A site that mixes exposed hydrophobic side chains with acidic ones poses a chemical problem: a binder must cover the greasy surface without stranding charged groups away from water. The target here, a DUF7674 family protein from Microbulbifer, presented such a site, built mostly from helices. All structures and changes in binding described below were computed predictions, and none was observed experimentally.

Target sequence: MDLDTFCRKIKETYPEISAKTDKVYDDYWNRLVQMEFSSYAWFESLANTLNSEMKKKVVADNYQALFKTISKEYELGESGVMNAIDVAFVENLFWQVQCDDAQPYWEVMPDNLKELYVGFHGQEPL

Starting minibinder, 69 residues: SEMRKEGHMIYYKQAEYAYNRAVEKHPELKDELEAKMDEIKALIKAGEGQDAHTGINLNMERLMALLLQ

The predicted pose of the binder on its target:
């Protein structure tokens, strides 16, 4: 599917984390920058929202299904979706997150997403 | 890779929205902010992905702070 369709599917399937992500997105991109909605920027905001959940010690199992959905779409989606998952989402995961907080989320991440992370950052977030 | 360059250019284009707003609000900073944007674009084109990513993030933090002033 294309990136806008995938974004809408995530919001429909995972409404709780998506509502948190919408707030992060609005504070960062909409209110101050006044950029037209960008699904690409929304996936960056999803990563930052999950980073905040890690810092709050929210149980990683809550997001296992979300990670599996993103992992599956990386393999099935168009190049725009693959790019957004790689660069907008995975590249920003674990930003400024302590190793102890990152570890439970790393453990539930699918292997293809782990490979994207290590392929860019050169190391695990642990 | 070429995919990551494309993604970082999307980041750059998004940062341009923030840059344009910051220059509108703080026109005295135009030359400094433009130079930083040009530096980031050069890093993306050279394939320096980690430096580009870090540069975009730090630059966005500054641009957002300027917009709040």
């Amino acid at each position: 599917m294309d990136l806008d369709t995938f974004c809408r599917k995530i919001k429909e399937t995972y409404p709780e984390i998506s509502a948190k992500t919408d707030k992060v997105y609005d504070d960062y991109w909409n209110r101050l920058v006044q950029m037209e909605f960008s699904s690409y920027a929304w996936f960056e905001s999803l990563a930052n929202t999950l980073n905040s959940e890690m810092k709050k010690k929210v149980v990683a199992d809550n997001y296992q299904a979300l990670f599996k959905t993103i992992s599956k779409e990386y393999e099935l989606g168009e190049s725009g979706v693959m790019n957004a998952i790689d660069v907008a989402f995975v590249e920003n995961l674990f930003w400024q997150v302590q190793c102890d907080d990152a570890q439970p989320y790393w453990e539930v991440m699918p292997d293809n997403l782990k490979e994207l992370y290590v392929g860019f950052h050169g190391q695990e977030p642990l | 890779s070429e995919m990551r360059k494309e993604g970082h250019m999307i980041y750059y284009k998004q940062a341009e929205y923030a840059y344009n707003r910051a220059v509108e609000k703080h026109p005295e900073l135009k030359d400094e902010l433009e130079a930083k944007m040009d530096e980031i674009k050069a890093l993306i084109k050279a394939g320096e992905g980690q430096d580009a990513h870090t540069g975009i993030n730090l630059n966005m933090e500054r641009l957002m702070a300027l917009l709040l002033q």

The binder met the target with its first and third helices. On helix 1, R4 formed a salt bridge with target D86, H8 hydrogen-bonded to target E91, and Y11 lay against target Y40, E44, V87 and A88. On helix 3, Q50 and H53 rested on target F120, while M60, M64, L67 and L68 covered a patch formed by target Y28, W29, L32 and V33. Each mutant was compared with the working design, the best sequence up to that point.

The mutant Q50L+L67M ranked far lower than the starting design. Binder Q50 had hydrogen-bonded to the backbone of target F120, which a leucine side chain cannot do, and binder L67 had touched target L32. The mutant could not be placed reliably on the target, and the effects of its two mutations could not be separated.

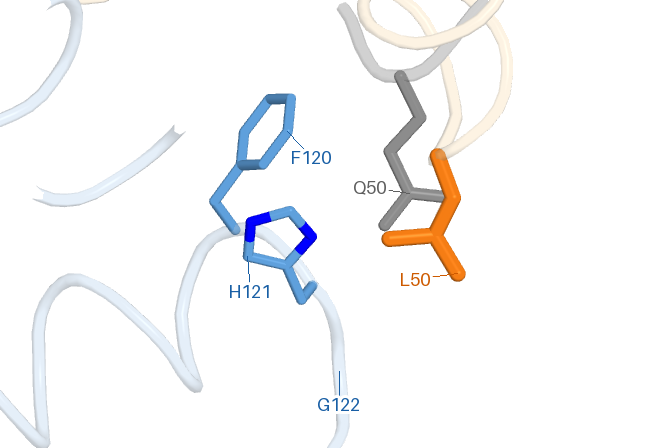
Q50L, overlaid on the starting pose near target F120, H121 and G122, with the old side chain gray, the new one orange and target residues blue. In every panel, a dashed line is a polar contact in that particular model; a bond that most other predictions lack is treated as absent in the text.

With M60K, predicted binding was stronger, and this mutant became the working design. The methionine on helix 3 had leaned against target Y28 and W29. Lysine kept both contacts and added a salt bridge to target E44, while several contacts shifted elsewhere. It probably suited this boundary because its hydrocarbon stem could cover aromatic rings while its charged tip reached an acid.

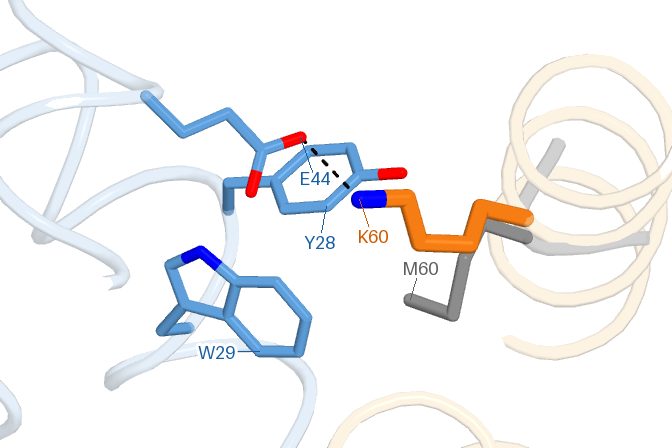
M60K beside target Y28, W29 and E44.

K13G ranked far lower and left the binding mode uncertain. Binder K13 had made no steady contact with the target, so contacts did not explain the result. Glycine favors a flexible backbone and may have destabilized helix 1.

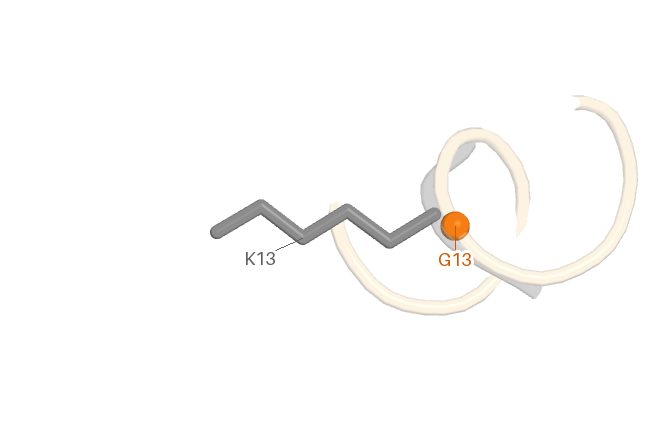
K13G, with no target residue near enough to draw.

Predicted binding was far weaker for R4H, which had no dependable docked arrangement. In the working design, this arginine near the start of helix 1 paired with target D86 and E91 and lay against target V87 and F120. Histidine, shorter and mostly neutral, probably could not reproduce that combination.

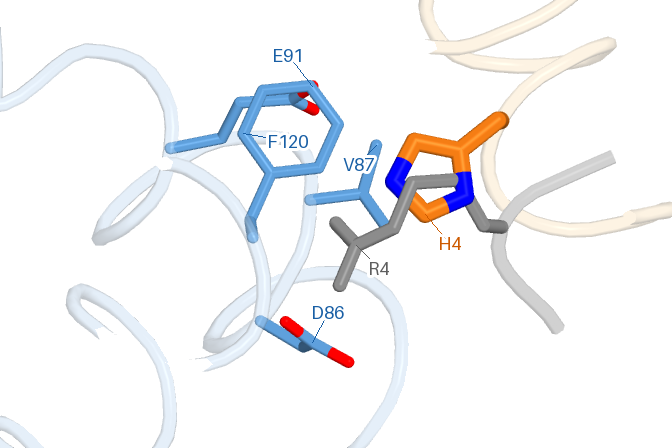
R4H among target D86, V87, E91 and F120.

R4K also ranked far lower, with no reliable placement. Lysine retained the positive charge, so charge alone seemed insufficient. Arginine's flat guanidinium group can donate hydrogen bonds in several directions, which may have mattered between target D86 and E91.

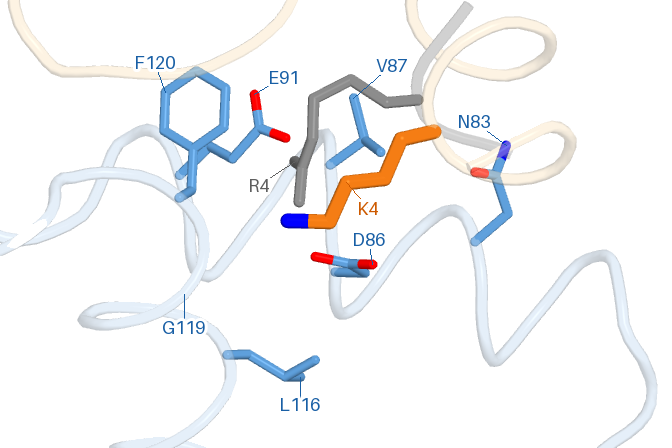
R4K with nearby target residues, including D86, V87, E91 and F120.

N57L made predicted binding far weaker, and the complex could not be modelled with confidence. Binder N57, on helix 3, had touched target W95. Leucine can pack well against tryptophan, so that contact offered little explanation, though the nearby target E44 and N92 may have favored a polar neighbor.

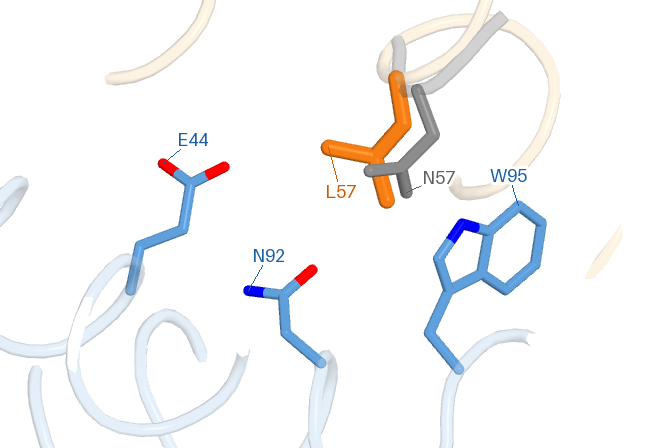
N57L near target E44, N92 and W95.

The M3F mutant ranked far lower and lacked a well-defined position on the target. Binder M3 had rested against target N83 and hydrogen-bonded to it through the backbone. Phenylalanine has the same backbone groups, so the likelier difficulty was fitting a rigid ring where a flexible chain had been.

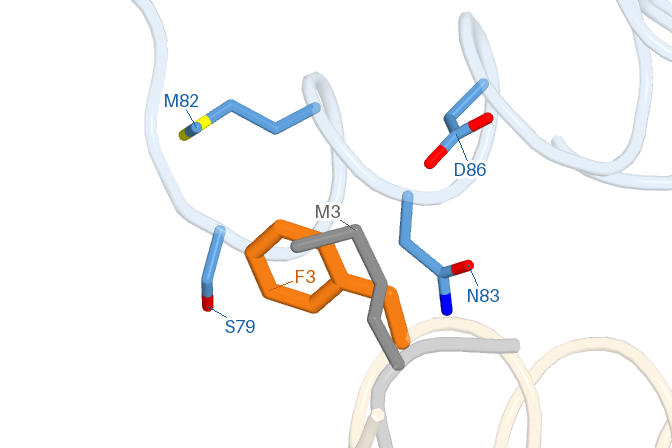
M3F beside target S79, M82, N83 and D86.

For L67F, predicted binding was far weaker, with no trustworthy bound structure. The leucine, near the end of helix 3, had met target L32. Phenylalanine preserved the hydrophobic character, suggesting that size or shape mattered at this edge.

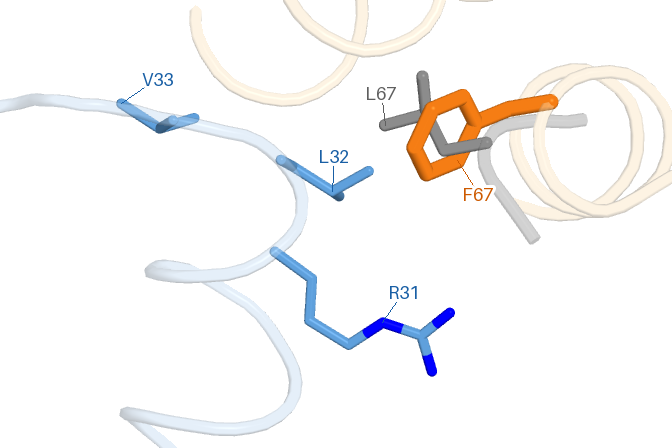
L67F next to target R31, L32 and V33.

Y11R+M64I ranked far lower. Binder Y11 had combined broad packing with hydrogen bonds to target N92 and the backbone of target V87 and A88, while binder M64 had covered target Y28 and L32. With both helices changed and no reliable complex to inspect, this mutant could not show which mutation was responsible.

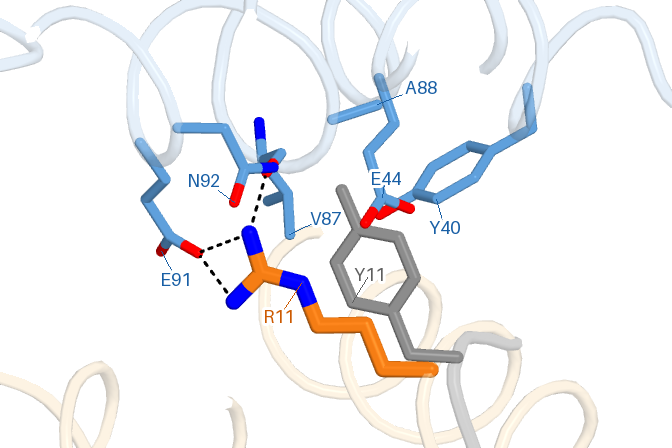
Y11R among target Y40, E44, V87, A88, E91 and N92.

R4Q gave far weaker predicted binding and an uncertain placement. Glutamine can hydrogen-bond, but it could not replace the arginine's salt bridges to target D86 and E91. Taken with the histidine and lysine mutants, this suggested that reach, shape and charge counted together.

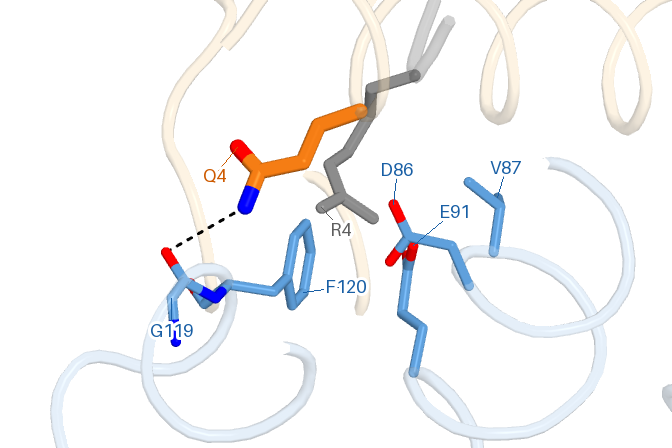
R4Q with target D86, V87, E91, G119 and F120.

On its own, M64I ranked far lower, again without a convincing docked structure. Isoleucine branches close to the backbone and may have been unable to follow methionine's path toward target Y28 and L32. This mutation was enough to account for the result of Y11R+M64I, leaving the effect of Y11R unknown.

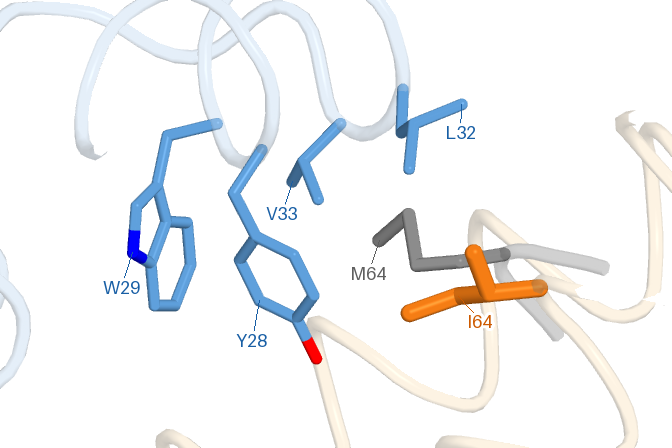
M64I facing target Y28, W29, L32 and V33.

Q14H ranked far higher and joined M60K in the working design. The glutamine, midway along helix 1, had been touching target W29 and M35. Histidine kept those contacts, also met target Y40 and A41, and hydrogen-bonded to target S38. A flat ring with polar nitrogens plausibly filled this partly aromatic site while satisfying the serine hydroxyl. Elsewhere, binder N57 gained a hydrogen bond to target N92, and binder R4 lost its salt bridge to target E91.

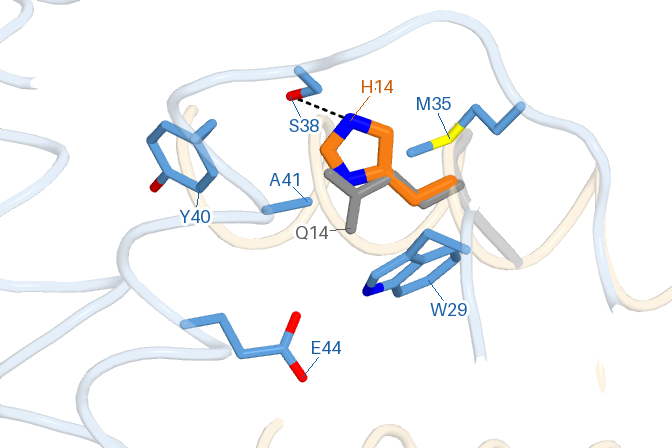
Q14H surrounded by target W29, M35, S38, Y40, A41 and E44.

Predicted binding was far stronger with Y11R+Y17L, and both mutations were carried forward. Binder R11 gave up the tyrosine's packing and its hydrogen bonds to the target backbone, but kept a hydrogen bond to target N92 and formed a salt bridge with target E44. Further along helix 1, L17 retained the contact with target M35 and lost the one with target V33. Binder K60 also gained a hydrogen bond to target N48, and binder R4 one to the backbone of target L116.

A second positive partner for target E44 was a plausible source of the gain, but neither mutation was tested alone, so the credit belonged to the pair. Y11R had now appeared in mutants with opposite outcomes, a reminder that a double mutant says little about either mutation by itself.

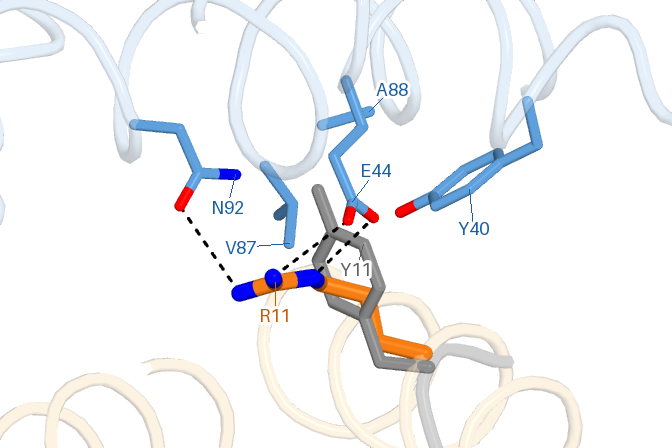
Y11R beside target Y40, E44, V87, A88 and N92.

R11N+H53N ranked far lower, and its orientation on the target was unresolved. Asparagine at binder position 11 could not keep the salt bridge to target E44. On helix 3, H53 had hydrogen-bonded to target E91 and nestled against target N92, F120 and H121, a surface that a smaller amide might cover poorly. Either mutation, or both, could have caused the drop.

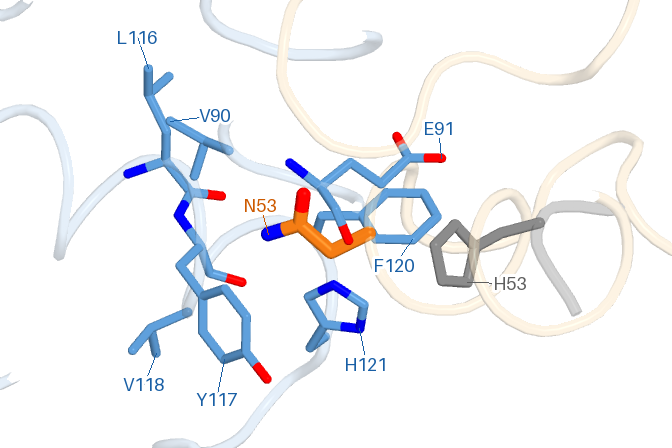
H53N, overlaid on the working design's pose, with target residues including E91, F120 and H121.

R4W weakened predicted binding. Tryptophan lay against target G119 and F120, but the arginine's salt bridge to target D86, contact with target V87 and hydrogen bond to the target L116 backbone were gone. Packing by the large ring may have partly compensated, since the decline was milder than for the other replacements of R4, although those were made in an earlier working design.

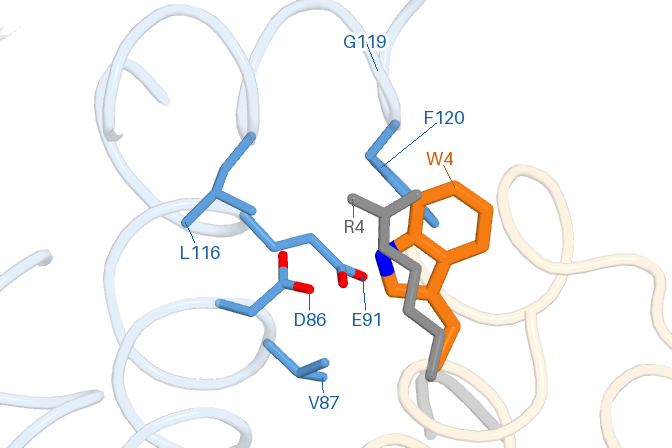
R4W among target D86, V87, E91, L116, G119 and F120.

L58E left the ranking about the same and was not kept. Leucine and glutamate both touched target W95 from helix 3, and in the mutant binder E61 gained a hydrogen bond to target Q96. The position appeared to tolerate either side chain, and the added bond brought no evident benefit.

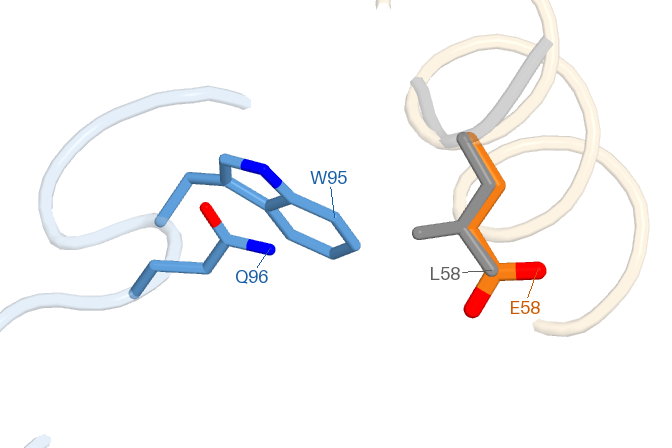
L58E next to target W95 and Q96.

The best design overall carried Y11R+Q14H+Y17L+M60K. It ranked far higher than the start, and its interface was predicted with confidence.

Final sequence: SEMRKEGHMIRYKHAELAYNRAVEKHPELKDELEAKMDEIKALIKAGEGQDAHTGINLNKERLMALLLQ

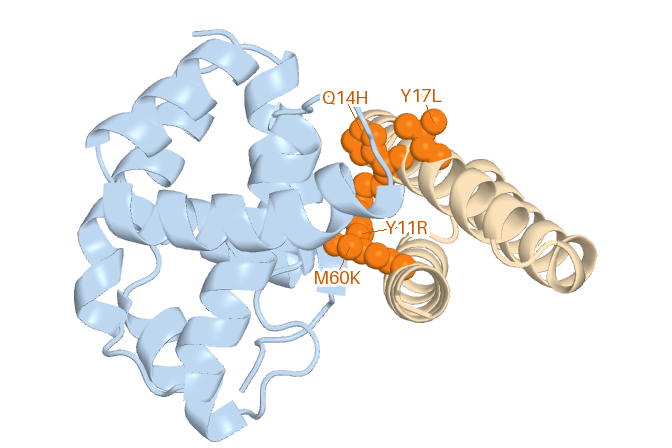
The whole final complex, with the target pale blue, the binder pale orange and side chains that differ from the start as orange spheres.

The predictions favored a binder that paired the target's acids with long positive side chains while keeping the neighboring hydrophobic surface covered. That meant arginine at binder position 4 for target D86, lysine at position 60 for target Y28, W29 and E44, and arginine at position 11 for the same E44, the last supported only together with leucine at 17. At binder position 14, they favored histidine, a polar ring able both to pack and to hydrogen-bond. Binder H8 and H53 supplied the modelled hydrogen bonds to target E91.

Around these positions, the predictions preferred flexible methionine at binder positions 3 and 64, polar asparagine at 57 and leucine at 67, while position 58 accepted leucine or glutamate. They disfavored every tested replacement of binder R4, phenylalanine at 3 or 67, leucine at 57, isoleucine at 64, and glycine at 13 within helix 1, even though that position had no steady contact with the target.